User: The target is the phage gp6-like head-tail connector protein from Bacillota.

Target sequence: MKISDVTIDDLKEYAHVYHNEDDKLFTSILAAGKSYIKGYTGLSIEKMDELEDITIVLFVLSNEMYDNRTFSVQDDKVNFVVKSILDMHSINLL

Starting minibinder: QDLAGRDYLVFVFLEDADPGPPFVEILYRGPDAERVYRVFDADGEEVREEVDVRLKPGIRTVQDIVDDVRERFADYPDLKIWVLRLR

The predicted pose of the binder on its target:
Amino acid sequence: MKISDVTIDDLKEYAHVYHNEDDKLFTSILAAGKSYIKGYTGLSIEKMDELEDITIVLFVLSNEMYDNRTFSVQDDKVNFVVKSILDMHSINLL
Amino acid sequence: QDLAGRDYLVFVFLEDADPGPPFVEILYRGPDAERVYRVFDADGEEVREEVDVRLKPGIRTVQDIVDDVRERFADYPDLKIWVLRLR
């Protein structure tokens, strides 16, 4: 699945959310997750669409944002697998 | 934690912000203290970008970022703040 094709329904299914009460929050989380991945890697959206493992990061990160809707610091909360995938594709590693 | 010239991406979720934006993204650029605000609407579309290039010498730690965000958005009692290190 391309990262640009991900919908809030996809995020909700991953998170096992079967109601519509948080749809505004999921919309915000979807946009925030894409922005973080883009900022971390330095990639264009077009390049990110070529990398299916980077889409996995969006699902994991979005689920974490949904489950932990309070203050969070990246180094305390970000999954090692997420950082590993992002670092693998990042052009900002110089 | 010391910012040490690193960039941070901050998401501020403005729960129940009507008619205001649903969230704001703030890029804190290292020692230059440039802050880029990107405002997103309820559909997740960026509707405004603002740049604050003024040096903010009091922002040296992640806690200082949180304090800066709470001060700027003091009119919103229920902020959800995510601070993510980019590098």
């Amino acid at each position: 699945m391309k990262i640009s094709d991900v919908t809030i329904d996809d995020l909700k299914e991953y998170a096992h959310v079967y109601h519509n009460e948080d749809d505004k929050l999921f919309t915000s989380i979807l946009a925030a997750g894409k922005s973080y991945i883009k900022g971390y890697t330095g990639l264009s959206i077009e390049k990110m669409d070529e990398l299916e493992d980077i889409t996995i990061v969006l699902f994991v990160l979005s689920n974490e944002m949904y489950d932990n809707r309070t203050f969070s610091v990246q180094d305390d909360k970000v999954n090692f697998v997420v950082k590993s995938i992002l670092d693998m594709h990042s052009i900002n590693l110089l | 934690q010391d910012l040490a010239g690193r960039d941070y991406l901050v998401f501020v979720f403005l729960e129940d912000a009507d008619p205001g934006p649903p969230f704001v993204e703030i890029l804190y650029r290292g020692p230059d203290a440039e802050r880029v605000y990107r405002v997103f609407d309820a559909d997740g579309e960026e509707v405004r970008e603002e740049v604050d290039v003024r040096l903010k010498p009091g922002i040296r730690t992640v806690q200082d970022i949180v304090d800066d965000v709470r001060e700027r958005f003091a009119d919103y009692p229920d902020l959800k703040i995510w601070v993510l290190r980019l590098r």

Expert: Every structure and binding effect discussed here is predicted by computation, not measured.

User: Is the F11N, L84I variant a better binder than the starting design, our first reference?

Expert: No, it is predicted to be poorer. In the reference, binder F11 rests against target A32, Y36 and M65, and binder L84 against Y36 and Q74. The variant cannot be placed reliably. Polar asparagine probably suits that hydrophobic patch badly, but either mutation could be responsible.

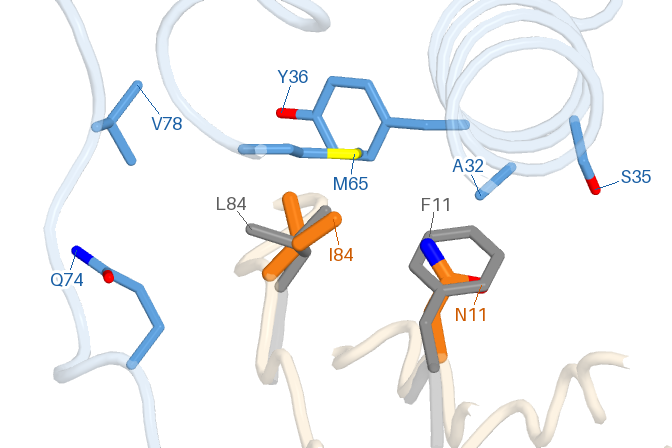
F11N and L84I near target A32, Y36, M65 and Q74, with old side chains gray, new ones orange and target residues blue. These views use one predicted model apiece and draw its polar contacts as dashes; some don't hold up in repeat predictions, and the text doesn't count them.

User: Is R38S enhancing, neutral or detrimental for affinity?

Expert: Strongly detrimental in the prediction, with no dependable binding arrangement. Binder R38, on the third strand, has no consistent target contact in the reference, so the contacts do not explain this.

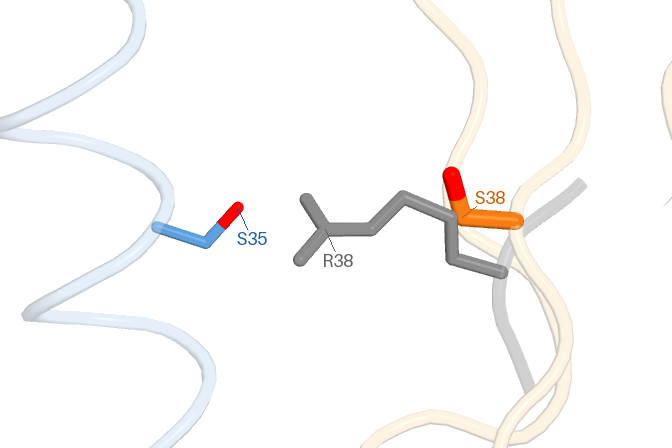
R38S with target S35.

User: What is the expected affinity change for F11M?

Expert: A large predicted decrease, and the complex becomes uncertain. Methionine is hydrophobic but flexible. Together with the asparagine variant, this suggests that target A32, Y36 and M65 favor a broad, rigid ring from the binder's first strand.

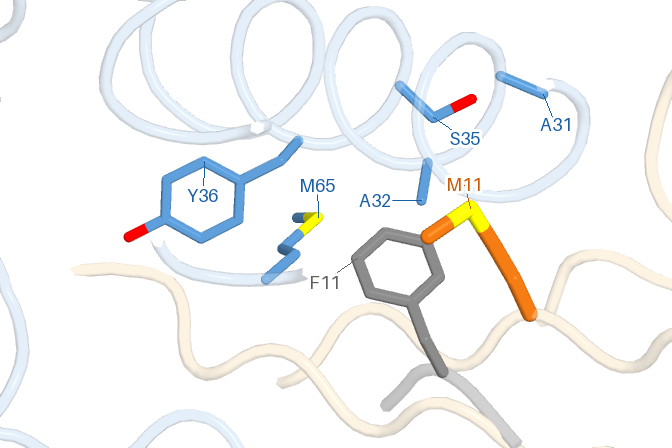
F11M near target A32, Y36 and M65.

User: Does R87I lose or gain affinity?

Expert: Neither, as modelled, so the reference stays. The binder's last residue trades a hydrogen bond to the backbone of target N92 for contact with Y36, Y40 and K83. The binder also shifts: its P19 and P21 reach target L25 and T27, while its F11 and F13 lose some packing. The gains and losses may cancel.

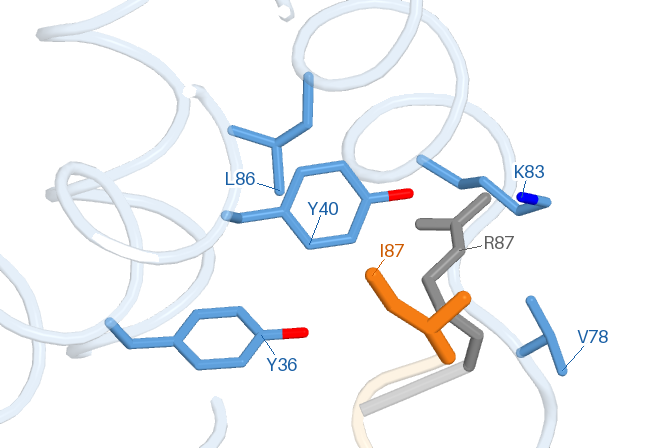
R87I near target Y36, Y40 and K83, with the old binder laid onto the new pose.

User: Does P22G disrupt association with the target?

Expert: No, it is predicted to promote association, and becomes the reference. Proline and glycine both only graze target S28, so the contacts offer no explanation. Glycine might let the binder's second strand settle more comfortably.

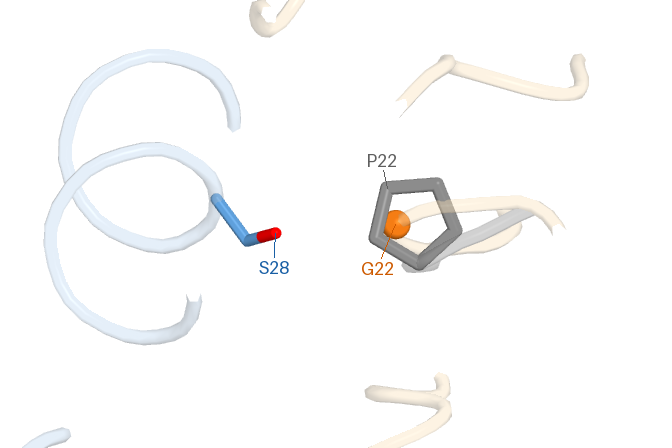
P22G beside target S28.

User: Would R85A be preferred over this reference?

Expert: No, the reference is expected to bind far better. Binder R85, on the fifth strand, makes a backbone hydrogen bond to target Y36 and a salt bridge with D75, though it sits near positive K83. The alanine variant has no reliable placement, perhaps because it lacks both the charge and the reach to engage D75.

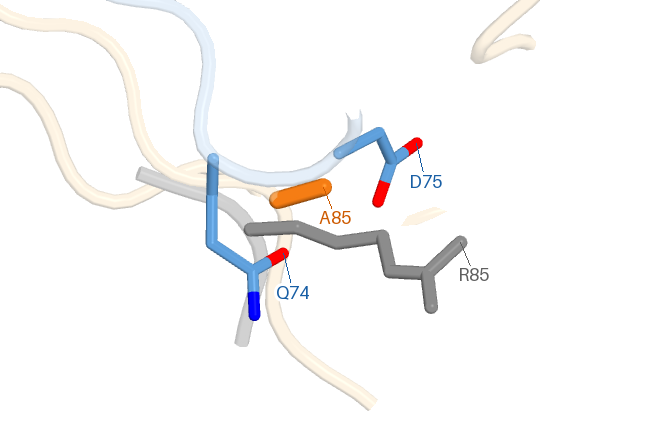
R85A near target Q74 and D75, with the variant laid onto the earlier design's pose.

User: Is F13I with R85F a better binder than the reference?

Expert: No, it is modelled as poorer. Binder F13 spans target L25, S28, I29 and A32, whereas isoleucine reaches only L25 and S28. Binder F85 keeps the backbone bond and lies against target D75, but cannot form the salt bridge. Binder F11 also loses target M65. Either mutation may contribute.

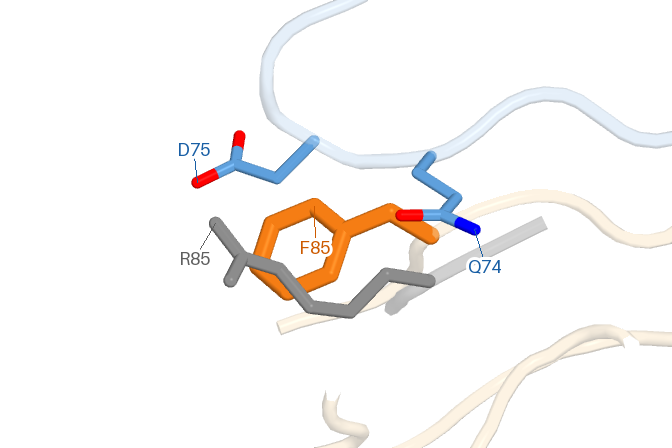
R85F near target Q74 and D75.

User: How would you classify K80R with L84I: enhancing, neutral or detrimental?

Expert: Detrimental, by prediction. Binder K80 hydrogen-bonds to the backbone of target M65 and N68. Arginine adds a bond to Y66 and contact with L25, while remaining near positive R69. Binder I84 touches target Y36 as leucine does, but binder R85 loses its backbone bond to Y36. Added contacts do not ensure improvement, and the two mutations' effects cannot be separated.

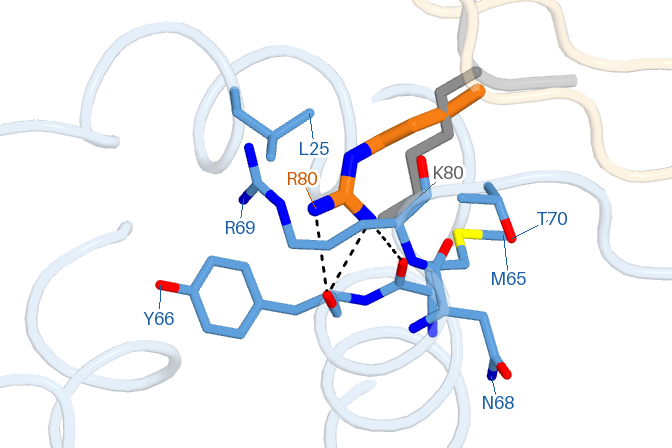
K80R among target L25, M65, Y66, N68 and R69.

User: What affinity change is expected for L9T with L84G?

Expert: A predicted increase, and both mutations enter the reference. Binder T9 keeps leucine's contact with target Y36, while G84 only brushes Y36 and Q74. Binder W82 now reaches Y36, though it loses E64, and binder I81 gains a backbone hydrogen bond with target T70. Removing bulk may let the fifth strand sit closer, but neither mutation is tested alone.

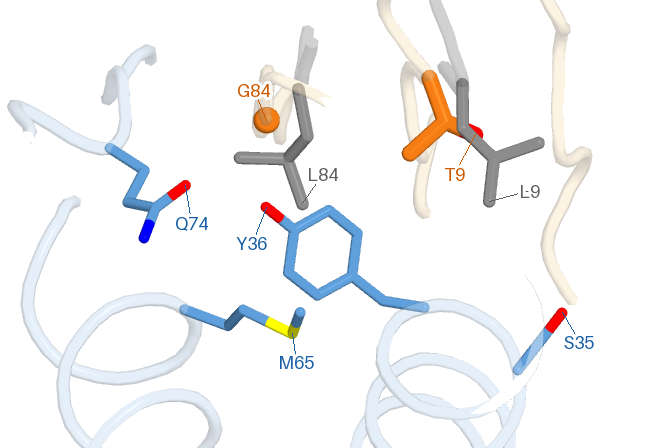
L9T and L84G near target Y36 and Q74.

User: Does G84Y lose or gain affinity?

Expert: It loses a great deal in the prediction. Tyrosine touches target Y36, L61, M65 and Q74, much more than glycine does. Yet binder F11 loses target S35, and binder K80 loses L25 and its bond to Y66. The ring probably fills space that its neighbors need in order to seat properly.

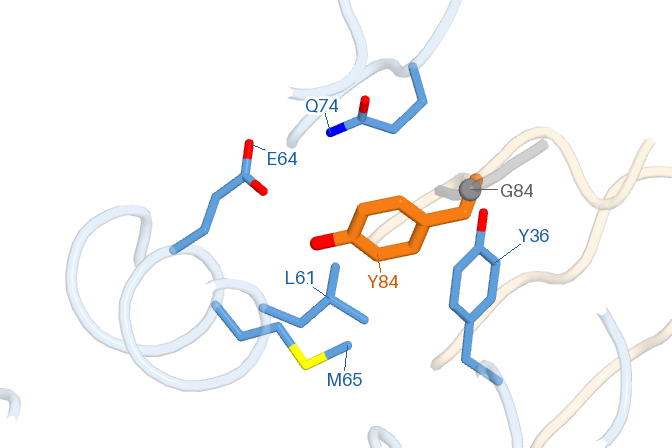
G84Y among target Y36, L61, M65 and Q74.

User: Does F23Y with R85E disrupt association?

Expert: Yes, association is predicted to weaken. Binder Y23 covers target S28, A31 and A32 just as phenylalanine does. At binder position 85, the charge reversal swaps a salt bridge with target D76, arginine's partner in this reference, for one with K83. Meanwhile binder F11, E25 and R38 all lose target S35. That may outweigh the new pairing, though which mutation causes it is unclear.

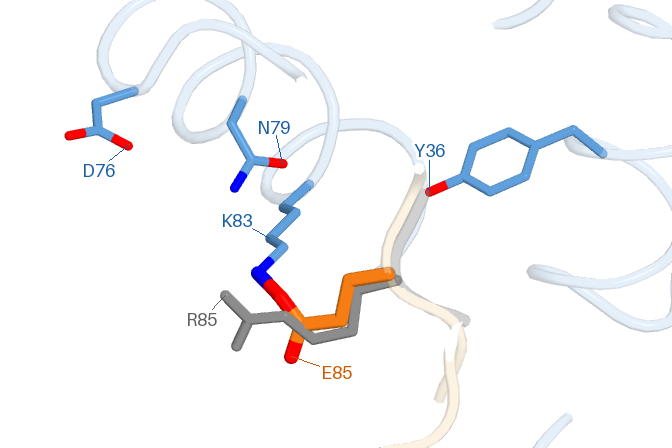
R85E near target Y36, D76 and K83.

User: Would R38V be preferred over the reference?

Expert: No, the reference is expected to bind better. Binder R38 now hydrogen-bonds to target S35, and valine makes no lasting contact. Since serine also fares badly, a long polar side chain seems useful here, although this bond cannot explain the serine result.

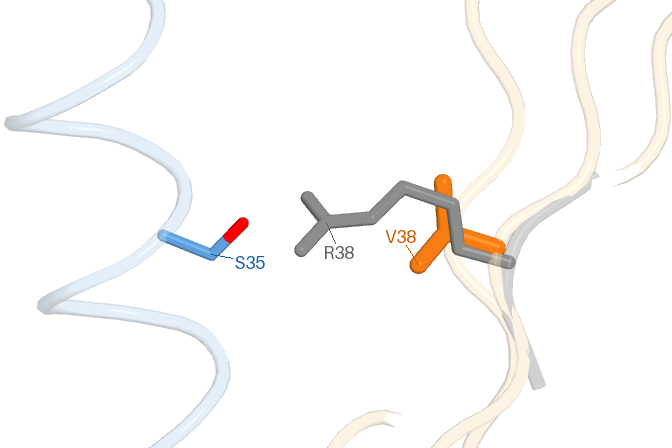
R38V with target S35.

User: Is F13L with E25M a better binder?

Expert: No, it is predicted to be much poorer. Binder L13 keeps target L25 and I29 but gives up S28 and A32. Binder M25 cannot replace glutamate's hydrogen bond to target S35. Binder F11 and R38 also lose S35, and binder T9 loses Y36. Both mutations plausibly loosen the hold on this target helix.

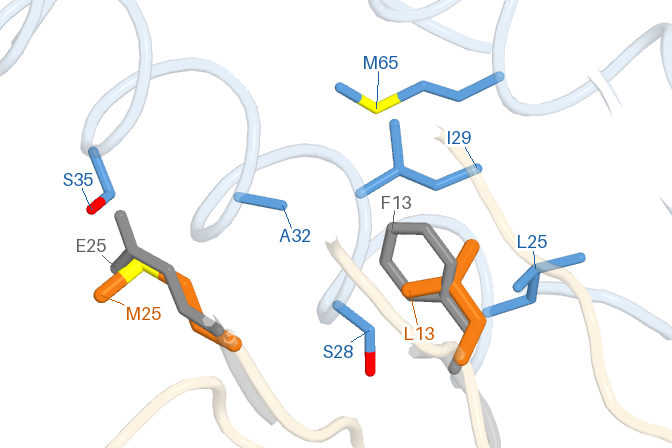
F13L and E25M near target L25, S28, I29, A32 and S35.

User: Is G44F with K80L enhancing, neutral or detrimental?

Expert: Strongly detrimental, as computed. Binder F44 rests on target A31, which the loop glycine only skims. Binder L80 touches target L25 and R69, but cannot donate lysine's hydrogen bonds to the backbone of M65, Y66 and N68. Binder I81 also loses its bond with target T70. The lost bonds are a plausible cause, though F44 may share responsibility.

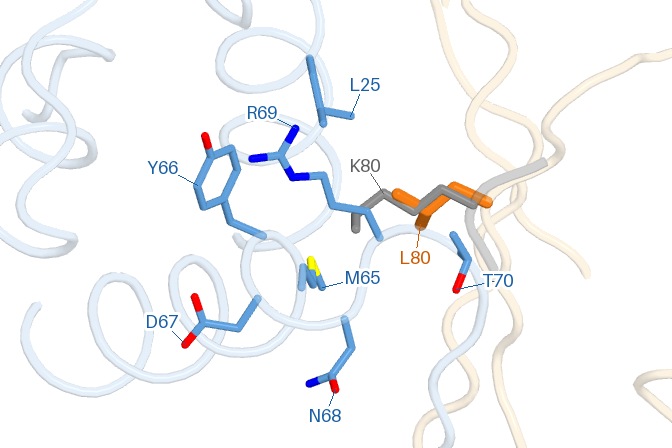
K80L among target L25, M65, Y66, N68 and R69.

User: What is the expected affinity change for T9M with D43H?

Expert: An increase is predicted, and both mutations join the reference. Binder M9 contacts target Y36, as threonine does, and loop residue H43 stays as marginal to target T27 as aspartate. Methionine may cover the ring better, but the contacts neither explain the gain nor assign it to one mutation.

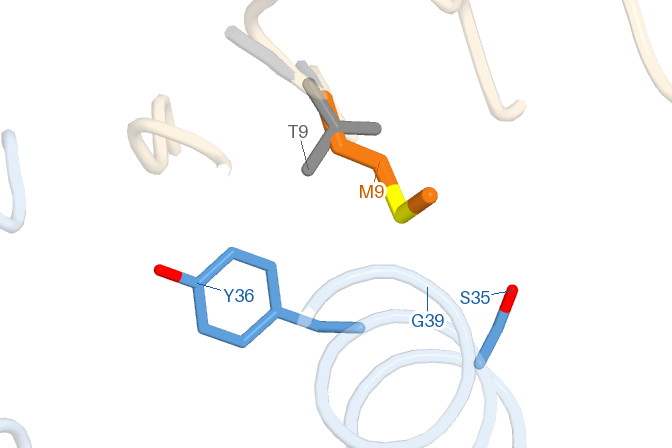
T9M near target S35, Y36 and G39.

User: Does E25V lose or gain affinity?

Expert: It loses predicted affinity, so the reference stays. Valine cannot make binder E25's hydrogen bond to target S35. Binder R38 loses its own bond to S35, while binder F11 loses target M65 and R87 loses L94. As with methionine, this suggests that glutamate helps organize the neighboring contacts.

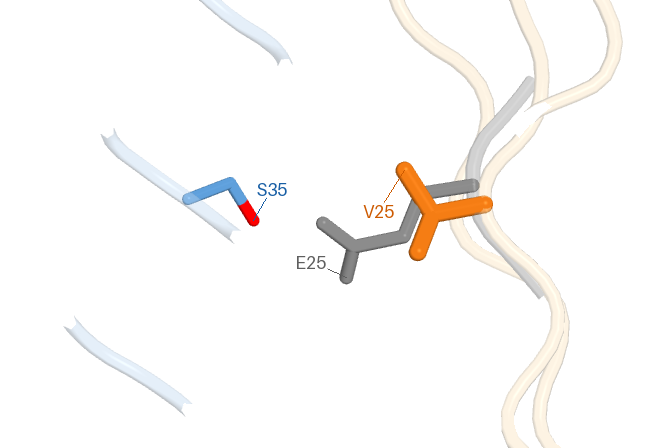
E25V with target S35.

User: Which design is best overall?

Expert: The one carrying L9M, P22G, D43H and L84G relative to the start. It is predicted to bind far better than the starting design, with a confidently modelled interface.

Final sequence: QDLAGRDYMVFVFLEDADPGPGFVEILYRGPDAERVYRVFDAHGEEVREEVDVRLKPGIRTVQDIVDDVRERFADYPDLKIWVGRLR

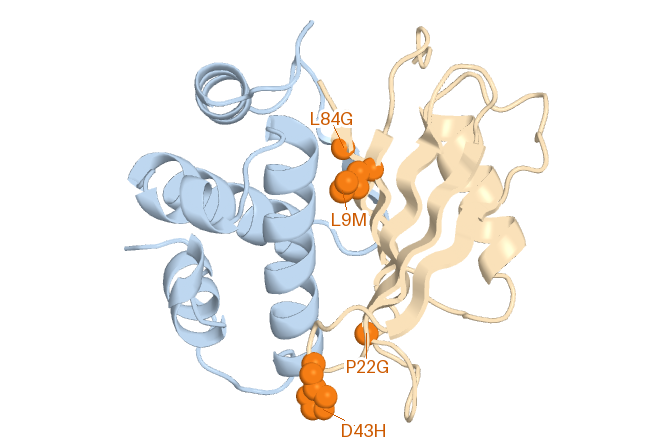
The final complex, with the target pale blue, the binder pale orange and side chains that differ from the start as orange spheres.

User: What does this target want from a binder?

Expert: The predictions favor aromatic cover for the target helix from L25 to Y36, supplied by binder F11, F13 and F23. Binder W82 lies against target Y36, L61, M65 and Q74, with binder M9 and L86 also meeting Y36. Binder I81 and V83 pair through their backbones with the target strand at S72 and Q74, and hydrophobic binder V62 and V66 cover target V73 and F71.

Around that core, the predictions favor long polar side chains: binder E25 and R38 for target S35, binder K80 for the backbone of M65, Y66 and N68, and binder R85 for the nearby aspartates. They also favor glycine at binder position 22 and little bulk at 84, while position 87 tolerates isoleucine.

They argue against replacing the rings at binder positions 11 and 13, putting a large ring at 84, or exchanging those polar residues for short or hydrophobic ones. The evidence at positions 13 and 80 is less certain, because it comes only from paired mutations.